# Tuning an antibody against a DUF3912 family protein

The surface this antibody covers combines aromatic side chains, aliphatic patches and scattered charges, spread mainly over loops and helices. It belongs to a DUF3912 family protein from Bacillaceae. Every structure and binding effect here is a computed prediction, with no laboratory measurement behind it.

Target: MEFDIVGKKAYLKYGPHSYQLGIIGRNKQGNSTEYSLTIDDVIHIEVELKELVLVDVSFKDFHDWCEKNGYMRY

Starting antibody Fv: VH: EVQLVESGGGLVQPGGSLRLSCAASGFTLRDYIIHWVRQAPGKGLEWVGLIDLFWGETIYDPKFQDRATISADNSKNTAYLQMNSLRAEDTAVYYCARHDGNYLDYWGQGTLVTVSS VL: DIQMTQSPSSLSASVGDRVTITCRASRDIKKLLNWYQQKPGKAPKVLIYYTSRLYEGVPSRFSGSGSGTDYTLTISSLQPEDFATYYCLQLLIEPSTFGQGTKVEIK

Predicted complex (target, then binder):
Amino acid sequence: MEFDIVGKKAYLKYGPHSYQLGIIGRNKQGNSTEYSLTIDDVIHIEVELKELVLVDVSFKDFHDWCEKNGYMRY
Amino acid sequence: EVQLVESGGGLVQPGGSLRLSCAASGFTLRDYIIHWVRQAPGKGLEWVGLIDLFWGETIYDPKFQDRATISADNSKNTAYLQMNSLRAEDTAVYYCARHDGNYLDYWGQGTLVTVSS
Amino acid sequence: DIQMTQSPSSLSASVGDRVTITCRASRDIKKLLNWYQQKPGKAPKVLIYYTSRLYEGVPSRFSGSGSGTDYTLTISSLQPEDFATYYCLQLLIEPSTFGQGTKVEIK
């Protein structure tokens, strides 16, 4: 079974809400990004995956997930 | 087996430069973040900086930023720390460490840099 | 930058003692706090991450707690192999910062 990043804890490296823990969610309305971070159940921030640091997920698992879903690597 | 091996330490004069190597085996360097951490004799751990090869970023403690460069060679699975303008206070054991998830799980055994006349 | 202040700097204890080490951050670090053990001449080893989660293979006598700015490492019954120096580390904000260390010595 493949894991998904939706529902995982993460924080942003940058911006006005940087370093605030939230939960990753999937956007459904054709927003500018596919994913969001929800902080304190009320602040919803559209995010790019490069900006996220996942707390409970190995980097290899996150990077493998990114590659399977068409996101970049070097 | 996951392993990190630092090398390139030694005796250097004040004002000199050194490039330290961190050779990784048992994992691909580009999948992880590599940190450089140093420890002066009898003192605590001090963070120097990191390289994230997956996203292509380097970040330094500001006190080193004008004289340190962290880089990597993917074909050799090796990260590097270049230090310039060395002073006696830079005498330390230098470690590299693999960052996975939210912790530094594997560390090398360190390489000693001694800055002395 | 986040300052990490560890206390005590050293302590003496006997096998079987309960040992408590504290780490205070200069601001809220959102539980993104690690504990590391280092023996003389060796590299550090991770014990605990995200305040209270034991790294794989770490004995259950180690535990962590805390929130906000105040964090604690506890060894419930000290063993001979636990005499070492312990460091906290925050990984929330670069530059990542260590506490200054706590040396646990034989009494």
């Amino acid at each position: 079974m493949e894991f998904d990043i939706v529902g995982k804890k993460a924080y942003l490296k940058y911006g006005p809400h940087s370093y605030q823990l939230g939960i990753i969610g999937r956007n459904k309305q054709g927003n500018s990004t596919e994913y969001s971070l929800t902080i304190d159940d009320v602040i919803h921030i559209e995010v790019e995956l490069k900006e996220l640091v996942l707390v409970d997920v190995s980097f290899k698992d996150f990077h493998d997930w990114c590659e399977k879903n068409g996101y970049m690597r070097y | 087996e996951v392993q990190l091996v630092e090398s390139g330490g030694g005796l250097v004069q004040p004002g000199g430069s050194l490039r330290l190597s961190c050779a990784a085996s048992g994992f691909t360097l580009r999948d992880y973040i590599i940190h450089w951490v140093r420890q002066a004799p009898g003192k605590g751990l001090e963070w120097v900086g990191l390289i994230d090869l997956f996203w292509g970023e380097t970040i330094y403690d500001p006190k080193f930023q004008d004289r340190a460069t962290i880089s990597a060679d993917n074909s050799k699975n090796t990260a590097y720390l270049q230090m310039n303008s060395l002073r006696a206070e830079d005498t330390a054991v230098y470690y590299c460490a693999r960052h996975d998830g939210n912790y530094l799980d594997y560390w090398g055994q360190g390489t000693l840099v001694t800055v002395s006349s | 930058d986040i300052q990490m202040t560890q206390s005590p700097s050293s302590l003496s204890a006997s096998v079987g003692d309960r040992v408590t080490i504290t780490c205070r951050a200069s601001r809220d670090i959102k539980k993104l706090l690690n504990w590391y053990q280092q023996k003389p001449g060796k590299a550090p080893k991770v014990l605990i991450y995200y305040t209270s989660r034991l790294y794989e293979g770490v004995p259950s006598r180690f535990s962590g707690s805390g929130s906000g700015t105040d964090y604690t490492l506890t060894i419930s019954s000290l063993q001979p192999e636990d005499f070492a120096t312990y460091y906290c580390l925050q990984l929330l904000i670069e530059p990542s910062t260590f506490g200054q260390g706590t040396k646990v010595e034989i009494k």

H: and L: mark the heavy and light chains, and unprefixed residues are the target's. Numbering runs sequentially along each chain. Each mutant is compared with the parent sequence, the best design so far.

## Mutant 1

What would you expect H:D31L + H:F54W + L:K30A to do to binding?

Result: Probably strengthen it greatly.

In CDR-H1, leucine keeps the aspartate's backbone hydrogen bond to H63 and adds packing against it. The CDR-H2 tryptophan covers H63 and C66 as phenylalanine did, while CDR-L1 loses a lysine that only grazed Y19 and L21. More nonpolar coverage of the helix may help, though the credit is shared. This becomes the parent sequence.

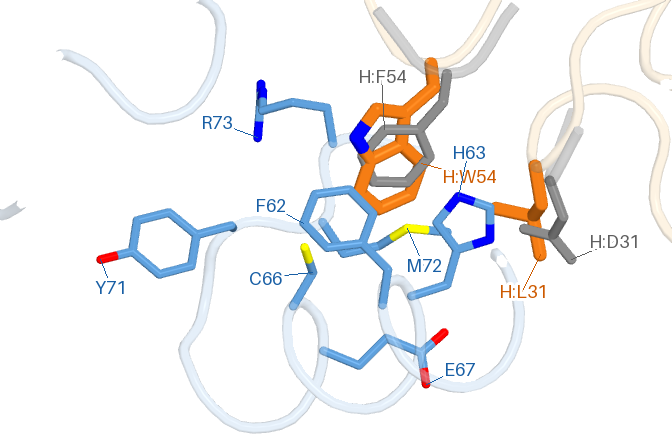
H:F54W and H:D31L near H63 and C66, with old side chains gray, new ones orange and target residues blue. In every panel, a dashed line is a polar contact in that particular model; a bond that most other predictions lack is treated as absent in the text.

## Mutant 2

What consequence does H:L31M + H:Y32D + L:Y50L + L:E94D have?

Result: Predicted binding becomes much weaker.

The parent's tyrosines pack against F59 and V55, and L:E94 pairs with K13. Removing both rings and shortening that acid could all hurt, but the mutant has no reliable pose to inspect.

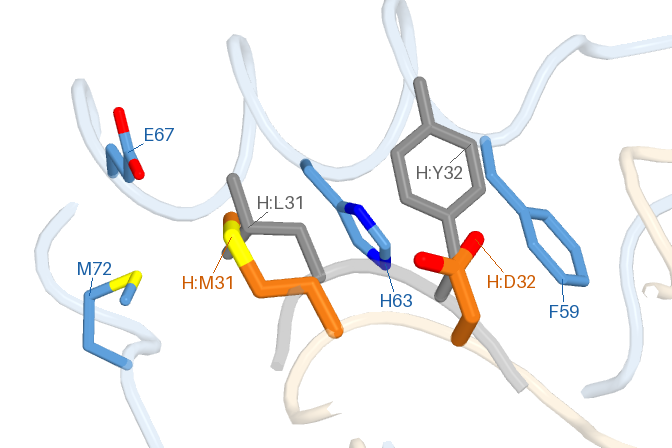
H:L31M and H:Y32D near F59 and H63.

## Mutant 3

Is H:D100S bad news for binding?

Result: Yes, modelled binding suffers badly.

This CDR-H3 aspartate hydrogen-bonds to the backbone of F59. Serine is shorter and uncharged, so it plausibly cannot hold that anchor. The complex no longer settles into a convincing arrangement.

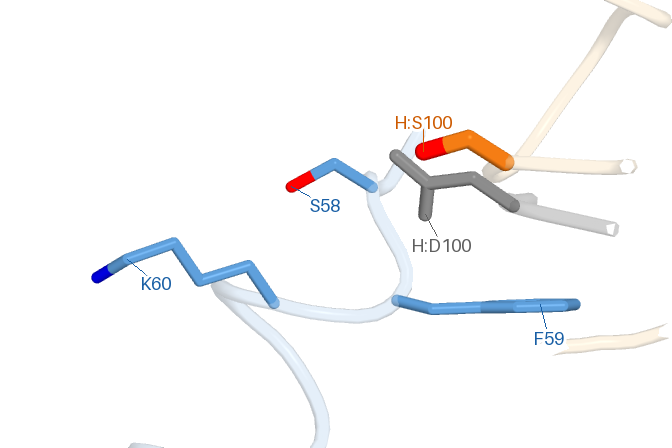
H:D100S beside S58, F59 and K60.

## Mutant 4

Is L:L92F predicted to improve on the parent sequence?

Result: Yes, by a wide margin.

Like leucine, the CDR-L3 phenylalanine packs against Y11 and Y19, and here it also makes a backbone hydrogen bond to Y11. A flat ring probably fits these tyrosines better. Elsewhere, H:N102 gains a bond to the L54 backbone. The mutation is carried forward.

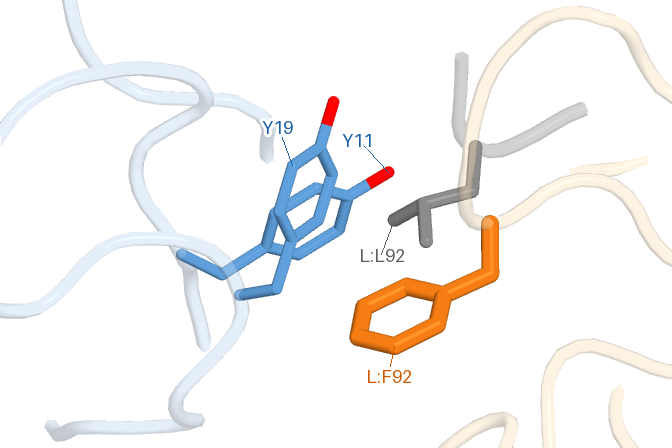
L:L92F with Y11 and Y19.

## Mutant 5

Is the effect of H:L31D + H:L53P + H:W54F + L:F92L on affinity positive, negative or null?

Result: Strongly negative in the model.

Three reversions shrink or add charge to side chains touching H63, Y11 and Y19. Proline may also strain CDR-H2, although H:L53 had no stable target contact. Without a dependable pose, the cause stays open.

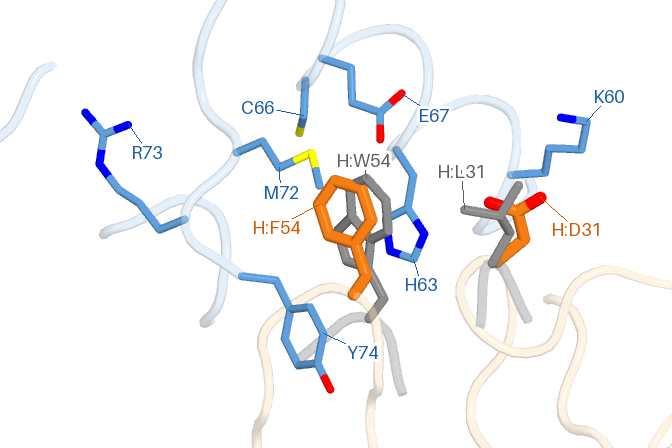
H:W54F and H:L31D near H63, C66 and R73.

## Mutant 6

How would you expect H:L31T + L:L32Y + L:Y49K + L:E94D to affect binding?

Result: Probably weaken it sharply.

No trustworthy pose emerges. Tyrosine might crowd the spot where L:L32 fits against Y11 and V55, and aspartate might fall short of K13. The framework residue L:Y49 only brushed D56.

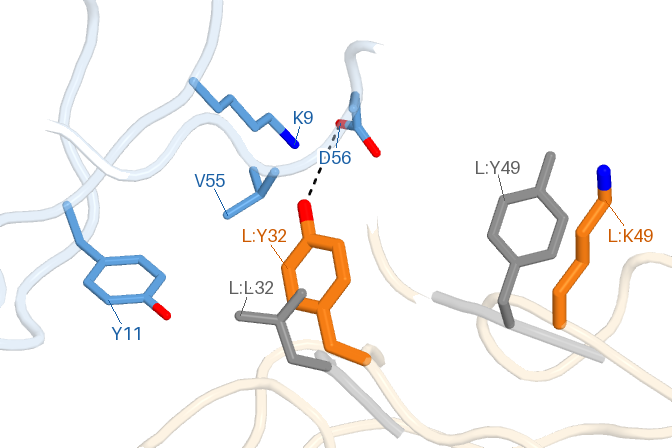
L:L32Y and L:Y49K near Y11, V55 and D56.

## Mutant 7

What does H:L31A mean for binding?

Result: Predicted binding is essentially unchanged.

Leucine packed and hydrogen-bonded with H63, whereas alanine just grazes H63 and F59. Those leucine contacts therefore seem dispensable. The parent sequence stays.

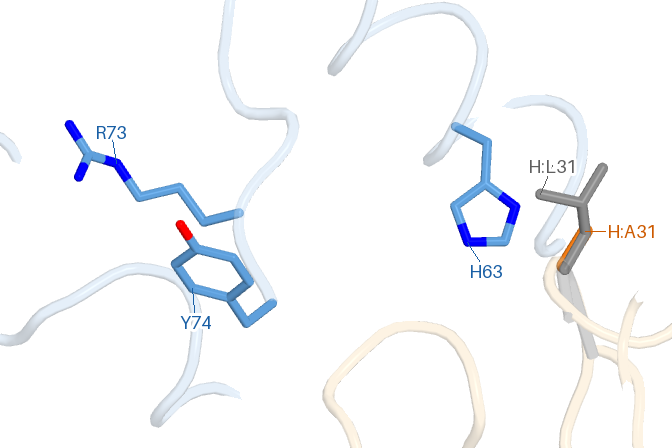
H:L31A near H63 and R73.

## Mutant 8

Does H:N102G + L:F92L + L:I93V spell trouble?

Result: Yes, computed binding drops steeply.

Glycine gives up the CDR-H3 asparagine's bonds to the L54 and D56 backbones and its packing on V55. Both smaller light-chain residues keep their partners, including the backbone bond to Y11, which evidently does not require phenylalanine. Lost hydrogen bonds and thinner packing may both contribute.

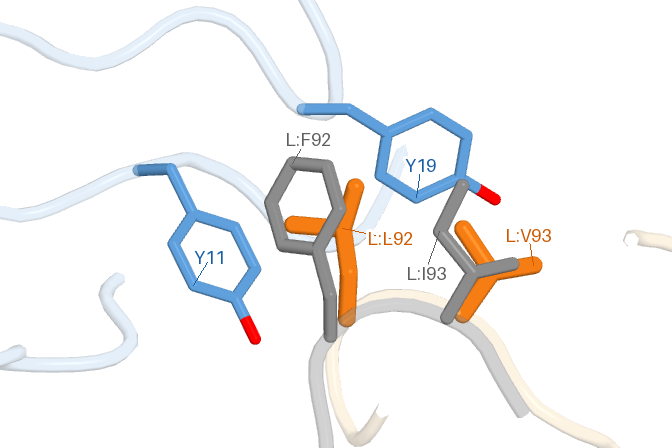
L:F92L and L:I93V with Y11 and Y19.

## Mutant 9

Is H:W54F predicted to beat the parent sequence?

Result: No, it is a step backward.

In this parent, tryptophan spans F62, H63 and R73. Phenylalanine sits against H63, C66 and E67 instead, and neighboring H:W55 loses F62. A new H:R30 salt bridge to E67 does not compensate, suggesting that the larger ring matters.

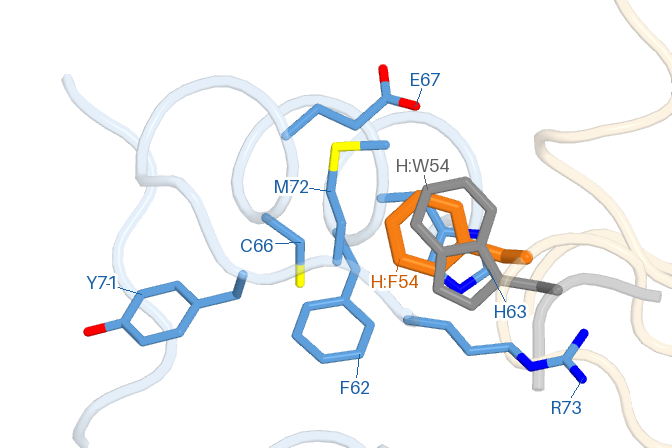
H:W54F among F62, H63, C66, E67 and R73.

## Mutant 10

Is the effect of L:I93L positive, negative or null?

Result: Heavily negative for predicted affinity.

Isoleucine rests on Y19, but leucine finds no lasting contact. The antibody shifts, and H:W55 loses L49 and F62. Since these side chains are isomers, shape probably matters more than hydrophobicity here.

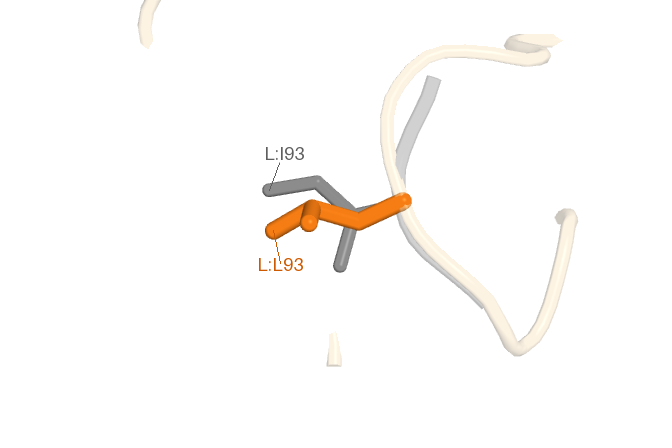
L:I93L, with the old binder laid onto the new pose and no target residue close enough to draw.

## Mutant 11

What should H:W54F + H:H99S + L:F92L do to binding strength?

Result: Probably reduce it considerably.

Two aromatics favored by single mutations shrink, and CDR-H3 loses a histidine that lay against F59. The pose is too uncertain to reveal serine's share.

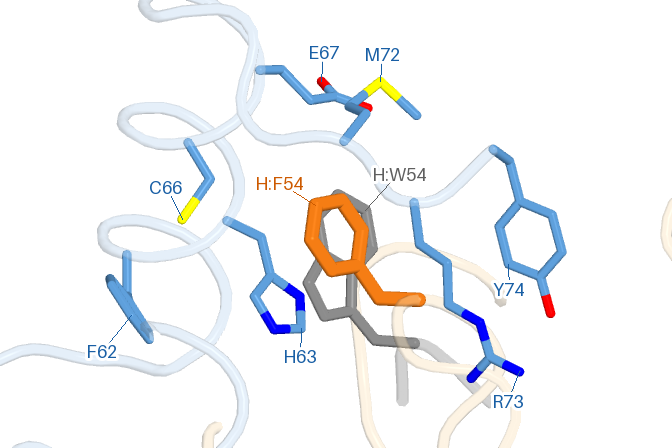
H:W54F near F62, H63 and R73.

## Mutant 12

What follows from H:L31D + H:W54F + L:F92L?

Result: Modelled binding becomes far weaker.

Aspartate forms a salt bridge with K60 but sits near the like-charged D64. Position H:54 loses F62 and R73, while L:92 lets go of Y11. The new charge pair apparently cannot replace the aromatic packing.

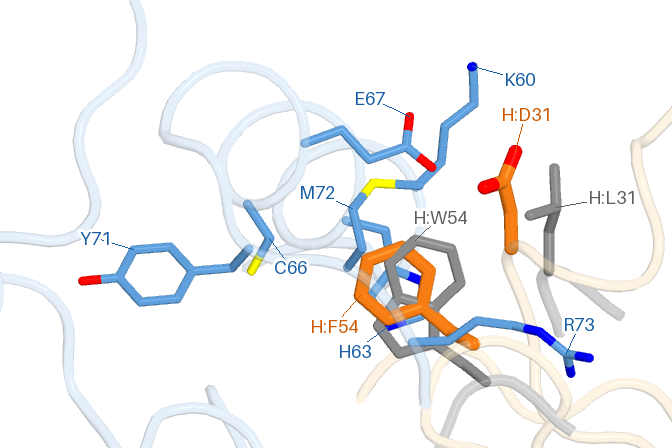
H:W54F and H:L31D near K60, H63 and E67.

## Mutant 13

Is H:Y32H + H:D100N + L:F92W + L:I93L bad news?

Result: Yes, predicted binding falls a long way.

These conservative-looking swaps alter two contacts with F59 and the packing on Y11 and Y19, leaving no credible pose. L:I93L was already costly alone, so the other three cannot be judged.

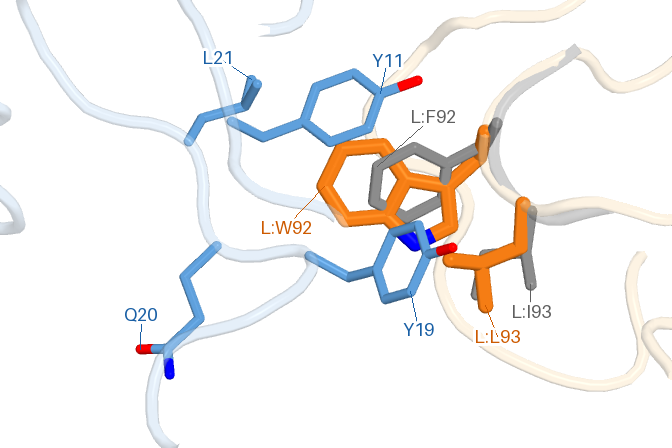
L:F92W and L:I93L near Y11 and Y19, with the mutant laid onto the earlier design's pose.

## Mutant 14

Is H:H99E + H:G101M + H:Y103K + L:I29V predicted to be an improvement?

Result: Yes, an improvement.

Where glycine barely reached the target, methionine packs along D56, V57 and S58. H:D100 gains packing on S58 and F59, although H:E99 retains little of the histidine's contact with F59. The other two positions make no steady contact before or after. Filling space along the loop is the likeliest explanation, but it is not tested alone. All four mutations are kept.

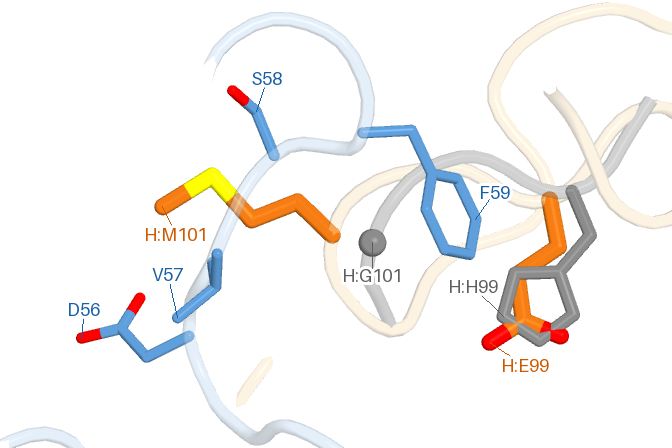
H:G101M and H:H99E along D56, V57, S58 and F59.

## Mutant 15

Which way does H:L31W + H:I33L + H:N102E + L:R53N move affinity?

Result: Far downward, as computed.

The CDR-H1 replacements keep their contacts with H63 and F59. Glutamate retains the D56 backbone bond but loses the one to L54, and brings negative charge close to D56. Meanwhile, CDR-L2 loses its salt bridge to that same aspartate. Electrostatics around D56 is a reasonable suspect.

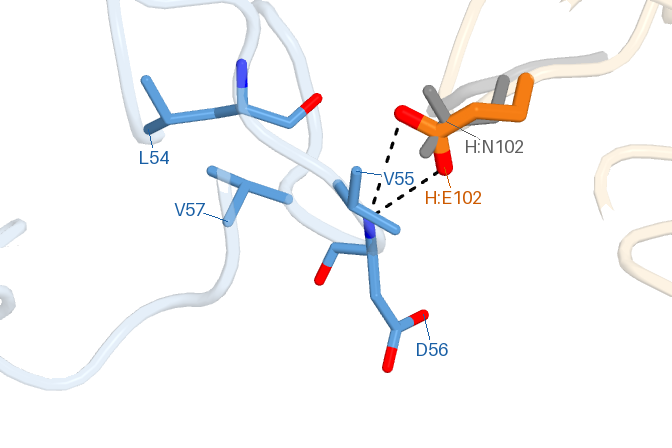
H:N102E beside L54, V55 and D56.

## Mutant 16

What would you expect from H:L31D + H:W54F + L:I93P + L:E94S?

Result: Probably weaker binding.

The pose shifts, and aspartate again lies near both K60 and D64. Phenylalanine loses the tryptophan's contacts with M72 and R73. Proline still packs on Y19, but serine abandons the K13 salt bridge. Either loss could contribute.

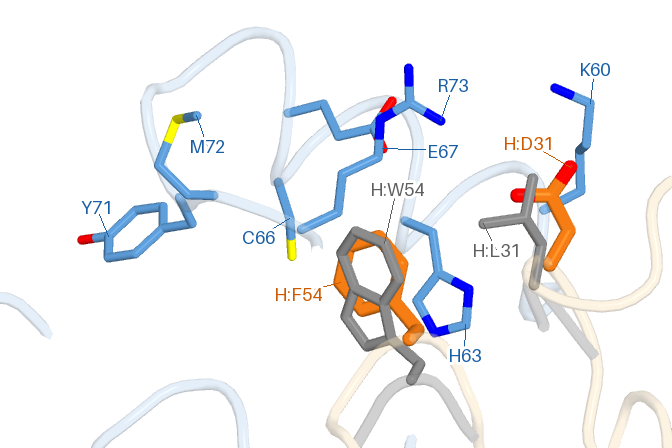
H:W54F and H:L31D near K60, H63, M72 and R73.

## What this target wants

The best design is mutant 14, which also carries the mutations of mutants 1 and 4. It has a confidently modelled interface and is predicted to bind far better than the starting antibody.

Final sequence: VH: EVQLVESGGGLVQPGGSLRLSCAASGFTLRLYIIHWVRQAPGKGLEWVGLIDLWWGETIYDPKFQDRATISADNSKNTAYLQMNSLRAEDTAVYYCAREDMNKLDYWGQGTLVTVSS VL: DIQMTQSPSSLSASVGDRVTITCRASRDVAKLLNWYQQKPGKAPKVLIYYTSRLYEGVPSRFSGSGSGTDYTLTISSLQPEDFATYYCLQLFIEPSTFGQGTKVEIK

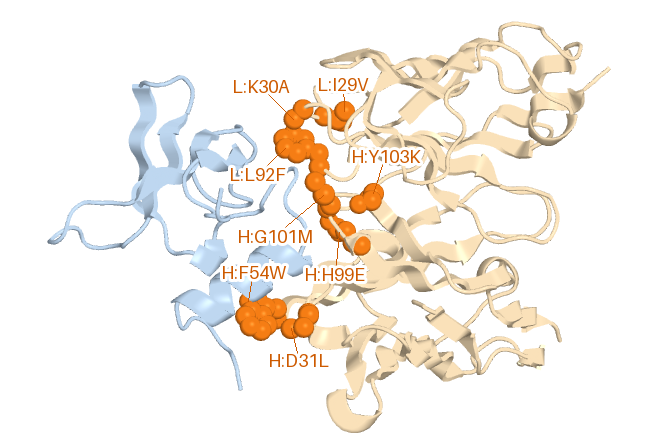
The final complex, with the target pale blue, the binder pale orange and side chains that differ from the start as orange spheres.

Single mutations give the firmest guidance. The predictions favor tryptophan at H:54 against H63 and R73, aspartate at H:100 for the F59 backbone, phenylalanine at L:92 against Y11 and Y19, and isoleucine at L:93 on Y19. Position H:31 accepts either leucine or alanine.

Combined mutations suggest, less firmly, a flexible nonpolar side chain at H:101, a neutral hydrogen-bonding amide at H:102, and salt bridges from L:R53 to D56 and L:E94 to K13. Tyrosines at H:32 and L:50 complete the packing on F59 and V55.

The predictions argue against shrinking the key aromatics, removing the H:100 carboxylate and, more tentatively, adding negative charge beside D56. Even a swap as mild as isoleucine to leucine can upset the modelled fit.